Scientist: Which surface of the target does this nanobody cover?

Colleague: The target is L-rhamnose mutarotase from the Terrabacteria group. The nanobody lies across two helical stretches and the short loop between them, and reaches a further helix. Every structure and effect we discuss comes from a prediction model rather than a measurement, so real binding may differ.

Scientist: Here is the target sequence: MKIGLHTRLKPGAEERYEEYHRAVWPEVLEGIRRVGISKYVIFRDGLDLFHFIECDDYDHAIAELARSPLNQKWEAEMAPMTTVAHDFSGKGSDRMSLIFEL

And the starting nanobody: QVQLVESGGGVVQPGRSLRLSCAASGFQDSIKYVGWYRQAPGKQRELVASIHIGMGKTNYADSVKGRFTISRDNSKNTMYLQMNSLKPEDTAVYYCATQTMRDYKIYAYWGQGTQVTVSS

Predicted starting complex, target first:
């Protein structure tokens, strides 16, 4: 399944956010793959972040990540840089609608 | 060929020190991350200490903070873990890890590990 997310940076956090993503902790990358995420791409336009995710079962993946101490630690590093963060609660407040696929 | 080779492990008494080394060779892209991880028998591999090179930021596991120090010698392409005030719970295989980036993709590399045993 294909998932689109919309999150947002604080003004001035753009370069710091990008620099963090030039080296994501190896254990975080392994955790993302372990929960069934096969592709994860982030686009930035100004302060807006758009995440593209491919996985078999996103609700399962997000539930596993929400209770992972490792994911919580990584998200704590991201939190100071965002005004709208990734929603791990399962409410899907960050989810965009998929409207077309070729 | 990319290689990471750890050295400096051994058997020591509690309260003593060890210095681990990790020699990196064969890298074509600049290293963006260095880290030391450990795995004790029956446990998951855990972060011990890391440097995010671009951010200039170090990170330590709570259990080693104040006792262990990660460092890097760019001239020798070598990373170190200074381990002071060693405790029996520090017994594990220690691995070094690095990351590079090419075309917006992250590539992770791991060494084969070096054994550290802290016992009377």

Numbering is sequential along each chain, with no antibody scheme. Each mutant is made from and compared with the reference, the best design so far. What does p.Met55Gly do?

Colleague: Met55, in the binder's CDR2, rests against target Arg16, Glu19 and Tyr20. With glycine, predicted binding is much weaker. The model finds no reliable placement for the mutant, but losing the side chain probably leaves a gap and loosens the loop.

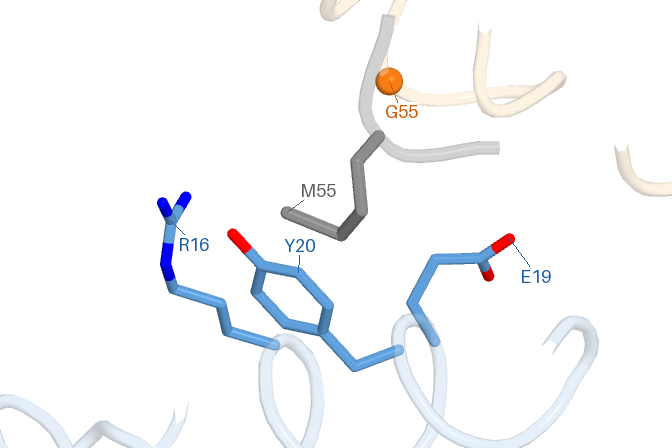
The p.Met55Gly mutant is laid onto the earlier pose near target Arg16, Glu19 and Tyr20, with the old residue gray, the new orange and the target's blue. Here and below, any dashes link polar atoms that lie close in one sampled model; some don't hold up in repeat predictions, and the text doesn't count them.

Scientist: What about p.Lys57Ala, in the same loop?

Colleague: Binder Lys57 forms a salt bridge with target Glu77 and a hydrogen bond to Tyr20, though it sits near the like charge of Arg16. Alanine is expected to hurt badly. The pose becomes uncertain, and I suspect the lost polar bonds outweigh any relief from repulsion.

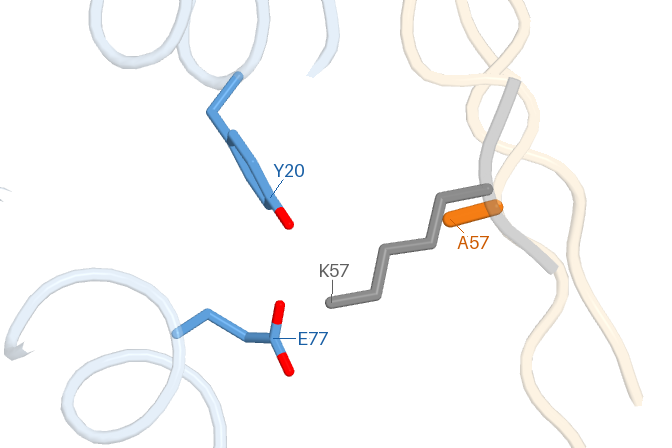
The p.Lys57Ala edit is shown with target Tyr20 and Glu77.

Scientist: And p.Met101Leu?

Colleague: Met101, in CDR3, lies against target Arg22. Computed binding goes down with leucine. No dependable pose emerges, but leucine's branched shape may fit less well along the arginine.

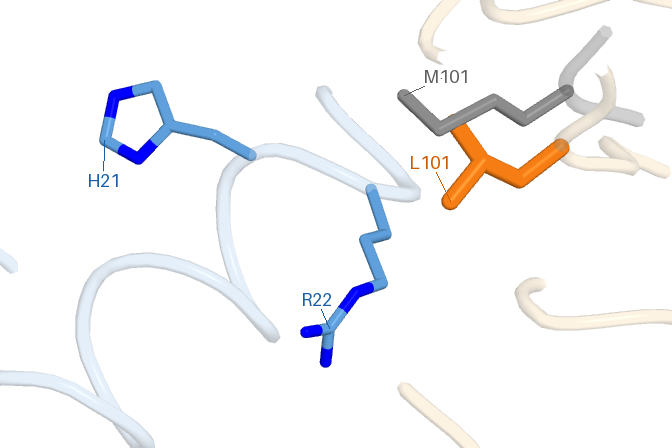
The p.Met101Leu edit appears beside target His21 and Arg22.

Scientist: How does p.Gln99Asp fare?

Colleague: Gln99, also in CDR3, hydrogen bonds to the backbone of target Val24 and touches Pro26. The edit is predicted to be strongly deleterious, leaving no trustworthy complex. Aspartate is shorter, charged and lacks the amide's hydrogen bond donor, so it probably cannot keep that backbone link.

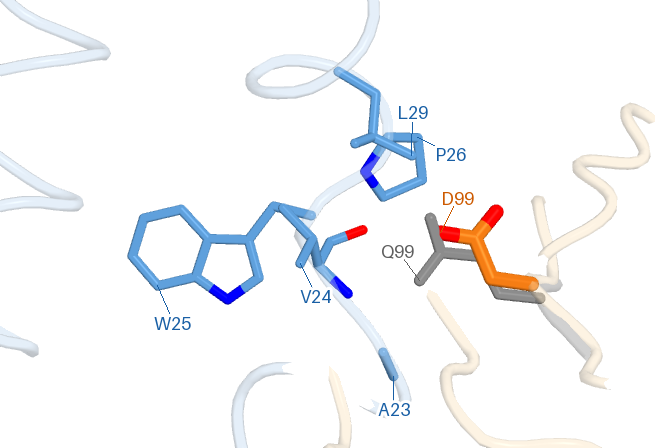
The p.Gln99Asp mutant is laid onto the earlier pose near target Val24, Trp25 and Pro26.

Scientist: What happens with p.Tyr33Gln?

Colleague: Tyr33, in CDR1, sets its ring against target Trp25 and Pro26. This mutant is far less likely to bind, by the model. Its contacts are uncertain, but tryptophan and proline both pair well with aromatic rings, and a flexible amide is probably a poor substitute.

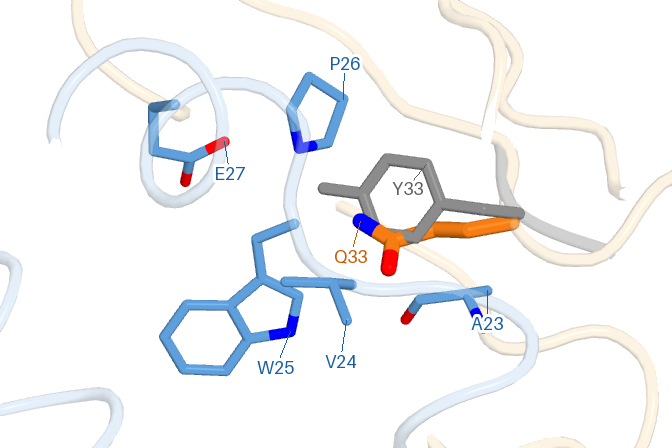
The p.Tyr33Gln mutant is laid onto the earlier pose by target Trp25, Pro26 and Glu27.

Scientist: And its neighbor, with p.Lys32Trp?

Colleague: Binder Lys32 only grazes target Arg22 and Ala23. Computed binding drops sharply with tryptophan, and the model cannot settle on a pose. Such light contact hardly explains the loss, though there may be no room for a large ring.

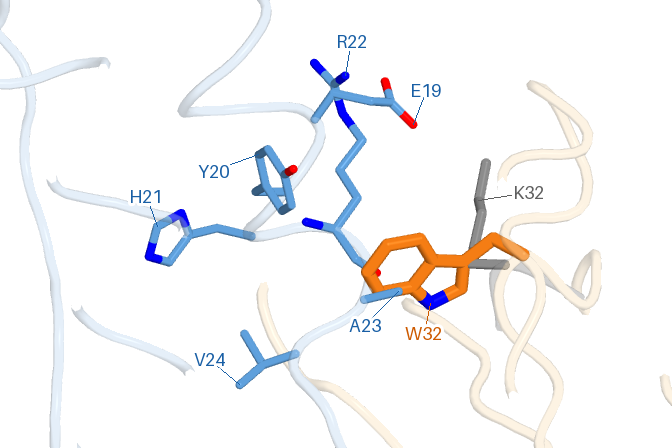
The p.Lys32Trp mutant is laid onto the earlier pose near target Glu19, Arg22 and Ala23.

Scientist: What does the pair p.Met55Glu/p.Gln99Ile do?

Colleague: It replaces the methionine against target Arg16, Glu19 and Tyr20, and the glutamine at Val24 and Pro26. Predicted binding is far weaker, with no reliable arrangement. Glutamate might repel Glu19, and isoleucine's side chain cannot hydrogen bond, but their effects can't be separated.

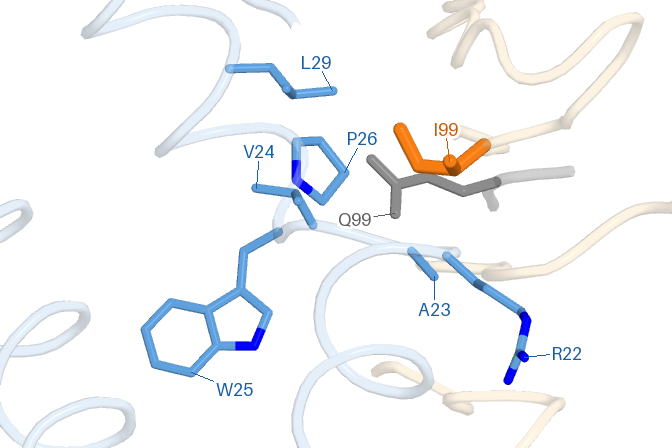
The p.Gln99Ile edit is shown near target Val24, Trp25 and Pro26.

Scientist: And p.Gln99Pro/p.Ile106Thr?

Colleague: Besides that same glutamine, this changes CDR3's Ile106, which nestles among target Arg22, Ala23, Val24 and Leu29. The pair is expected to hurt greatly. Without a credible pose, I can only infer that proline loses the hydrogen bond or bends the loop, while threonine offers less nonpolar surface. Either could be responsible.

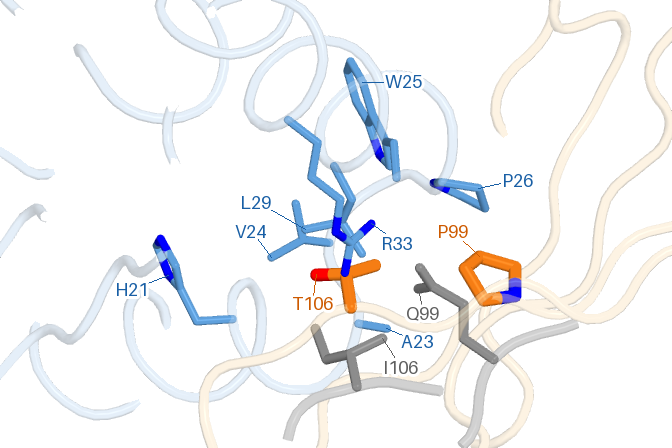
The p.Gln99Pro/p.Ile106Thr mutant is laid onto the earlier pose near target Ala23, Val24, Pro26 and Leu29.

Scientist: How about p.Met55Trp?

Colleague: This returns to the methionine facing target Arg16, Glu19 and Tyr20. Tryptophan is predicted to be highly deleterious. The binder's placement is unclear, perhaps because the rigid double ring is too bulky to sit against this helix.

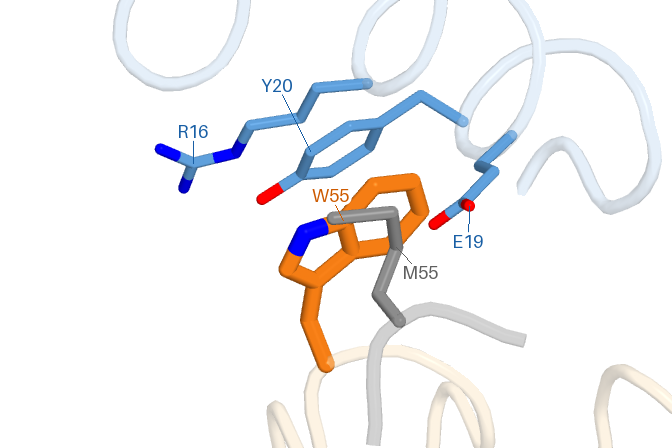
The p.Met55Trp edit is shown with target Arg16, Glu19 and Tyr20.

Scientist: And p.Met55Val?

Colleague: The same methionine, against the same helix, gives way to valine. Predicted binding is much stronger, and this mutant replaces the starting design as the reference. Val55 touches target Glu19 and Tyr20, while binder Lys32 now leans on Arg22 and binder Lys57 on Glu77. A compact nonpolar group may fill space that glycine leaves empty, yet let the binder sit closer than longer side chains allow.

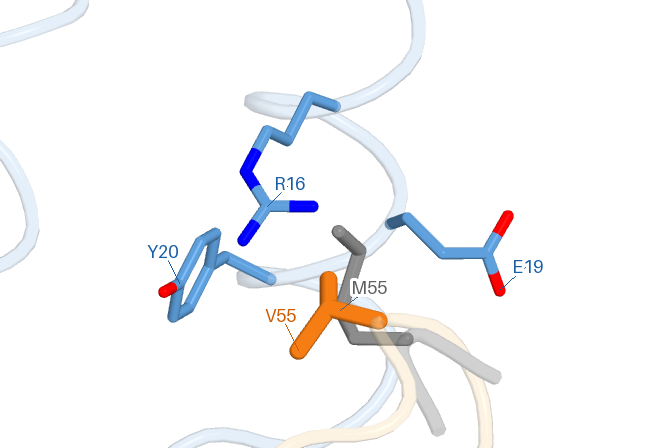
The p.Met55Val edit is shown with target Arg16, Glu19 and Tyr20.

Scientist: With Val55 in place, what does p.Thr100Val do?

Colleague: Thr100, in CDR3, has no consistent contact with the target. Computed binding goes down steeply. Valine makes none either, and the packing just gained by binder Lys32 and Lys57 disappears. The two side chains are similar in shape, so the hydroxyl may help hold CDR3 in position, although the contacts don't establish that.

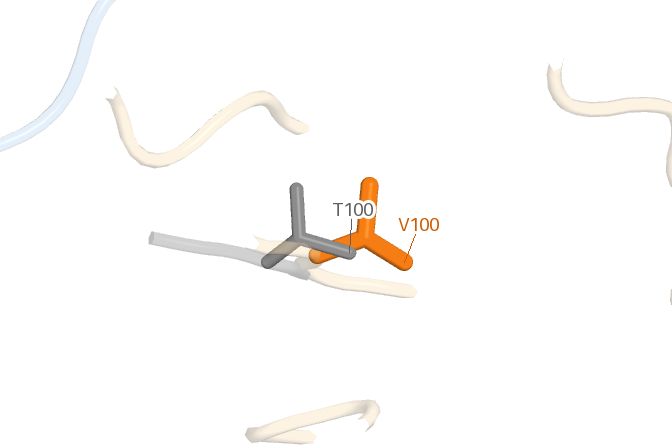
The p.Thr100Val edit is shown with the old binder laid onto the new pose and no target residue close enough to draw.

Scientist: What about p.Met101Tyr?

Colleague: This is again the methionine lying against target Arg22. Tyrosine is expected to help, and it joins Val55 in the reference. The ring keeps the Arg22 contact, while binder Lys32 trades its packing on that arginine for a salt bridge with target Glu19. A flat aromatic face can pair with arginine's positive group, which may be why it does better than methionine or leucine.

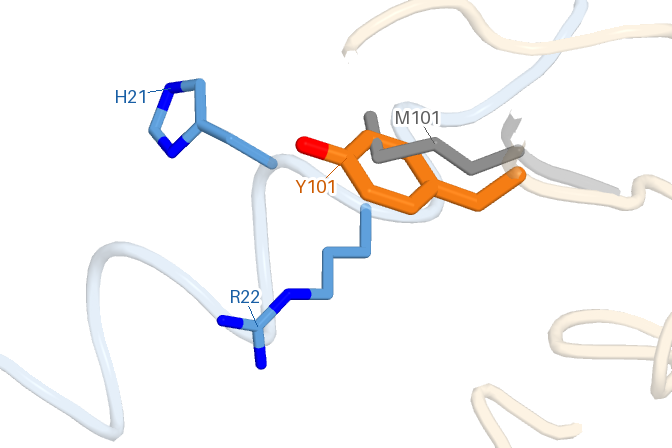
The p.Met101Tyr edit appears beside target His21 and Arg22.

Scientist: How does p.His52Ile compare?

Colleague: In the reference, CDR2's His52 touches target Tyr20 and Ala23 and hydrogen bonds to their backbone. The edit is predicted to be about neutral, so the reference stays. Isoleucine keeps the packing and adds target Trp25, which binder Asn59 now also touches. The hydrogen bonds go, as do the Lys32 salt bridge and a contact between binder Tyr37 and target Pro26. Gains and losses seem to cancel.

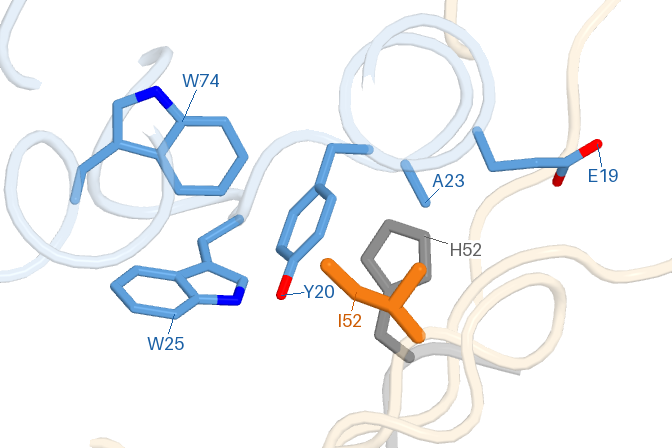
The p.His52Ile edit is shown among target Tyr20, Ala23, Trp25 and Trp74.

Scientist: And p.His52Tyr?

Colleague: It replaces that same histidine, bonded to the backbone of target Tyr20 and Ala23. By the model, this mutant is much less likely to bind. Tyrosine touches Ala23 and Trp25 but loses Tyr20 and the hydrogen bonds, and binder Tyr33 comes off Trp25. The larger ring may crowd Tyr33 in a way isoleucine does not.

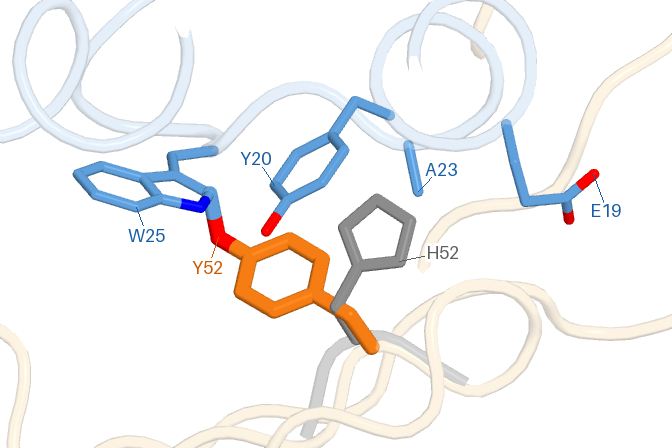
The p.His52Tyr edit is shown among target Glu19, Tyr20, Ala23 and Trp25.

Scientist: What happens with p.His52Ile/p.Ala108Leu?

Colleague: The histidine at target Tyr20 and Ala23 changes along with CDR3's Ala108, which has no lasting target contact. Computed binding goes up, and both edits enter the reference. Ile52 makes the same trade as before, Leu108 reaches target Pro26, and the binder's framework Leu47 meets target Glu27. Since p.His52Ile alone is neutral, the gain probably comes from leucine spanning a gap that alanine cannot. Whether it would help without Ile52 is unknown.

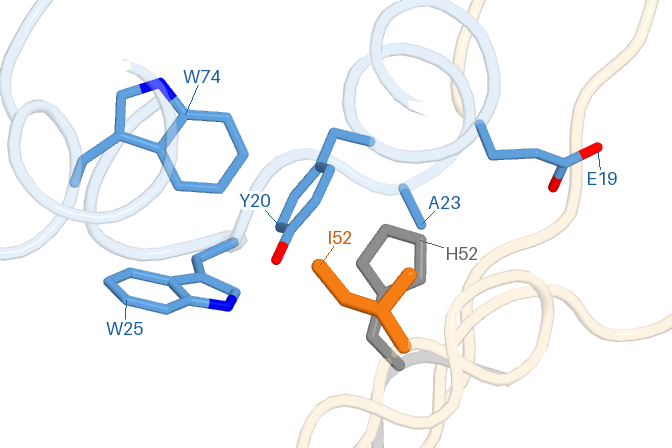
The p.His52Ile edit from this pair is shown among target Tyr20, Ala23, Trp25 and Trp74.

Scientist: What about p.Tyr101Val/p.Ile106Met?

Colleague: Both binder residues touch target Arg22, and Ile106 also meets Ala23, Val24 and Leu29. Predicted binding is weaker, so neither edit is kept. The new side chains have the same partners, and binder Lys32 regains Arg22, so the contacts don't explain the drop. Losing the aromatic face or gaining a more flexible chain could each contribute.

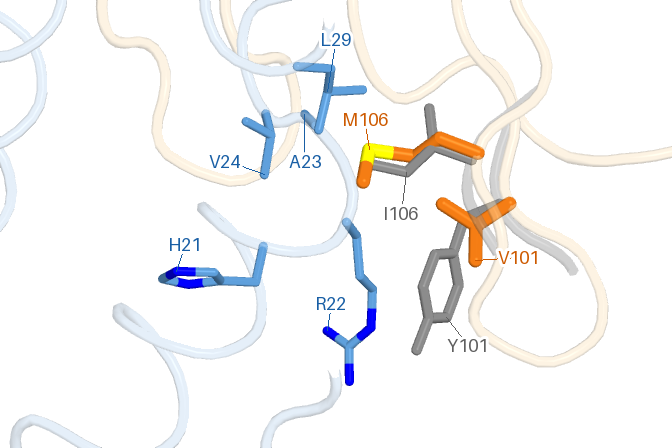
The p.Tyr101Val/p.Ile106Met edits are shown with target Arg22, Ala23, Val24 and Leu29.

Scientist: And p.Gln28Thr/p.Tyr101Phe?

Colleague: Gln28, in CDR1, makes no regular contact with the target, while Tyr101 lies on target Arg22. Computed binding is essentially unchanged, and the reference stands. Thr28 finds no steady partner either, and phenylalanine keeps the Arg22 contact. That suggests the ring matters more than its hydroxyl, unless the two edits offset each other.

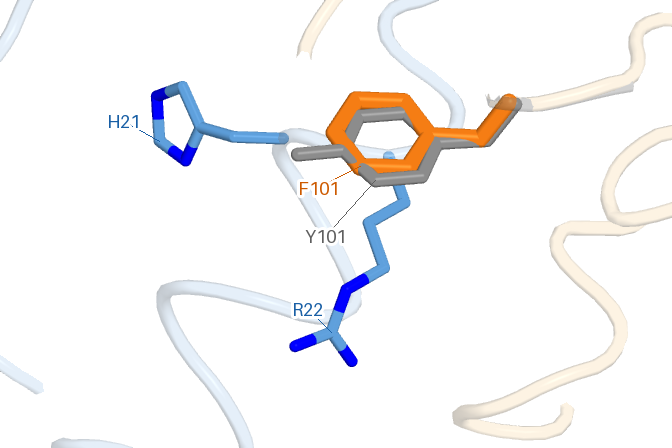
The p.Tyr101Phe edit appears beside target His21 and Arg22.

Scientist: Which design comes out best overall?

Colleague: The one carrying p.His52Ile/p.Met55Val/p.Met101Tyr/p.Ala108Leu. Its predicted binding is far stronger than the starting design's, and the model is confident of its interface.

Its sequence is: QVQLVESGGGVVQPGRSLRLSCAASGFQDSIKYVGWYRQAPGKQRELVASIIIGVGKTNYADSVKGRFTISRDNSKNTMYLQMNSLKPEDTAVYYCATQTYRDYKIYLYWGQGTQVTVSS

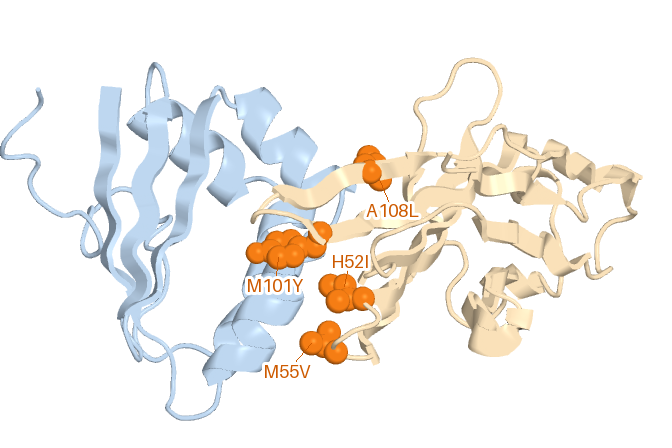
The whole final complex is shown with the target pale blue, the binder pale orange and the side chains that differ from the start as orange spheres.

Scientist: So what does this target want from a binder?

Colleague: The predictions favor closely fitted nonpolar side chains around the target's loop and its flanking helices. That means a small branched Val55 against target Arg16, Glu19 and Tyr20, and an aromatic ring at binder position 101 on Arg22. Binder Tyr33 covers Trp25 and Pro26, binder Leu108 adds to the cover on Pro26, and binder Ile106 sits by Val24 and Leu29. Position 52 accepts histidine or isoleucine.

They also favor keeping the polar anchors: binder Gln99 to the backbone of target Val24, and binder Lys57 to target Glu77. In the final model, binder Tyr37 hydrogen bonds to target Glu27, and binder Asn59 and the Tyr60 backbone to target Lys73, though no mutant tests those positions.

The model disfavors glycine or tryptophan at binder position 55, tryptophan at 32, tyrosine at 52 and leucine at 101. It also argues against giving up the Tyr33 ring or either polar anchor, and against valine in place of Thr100, even though that residue has no steady contact with the target.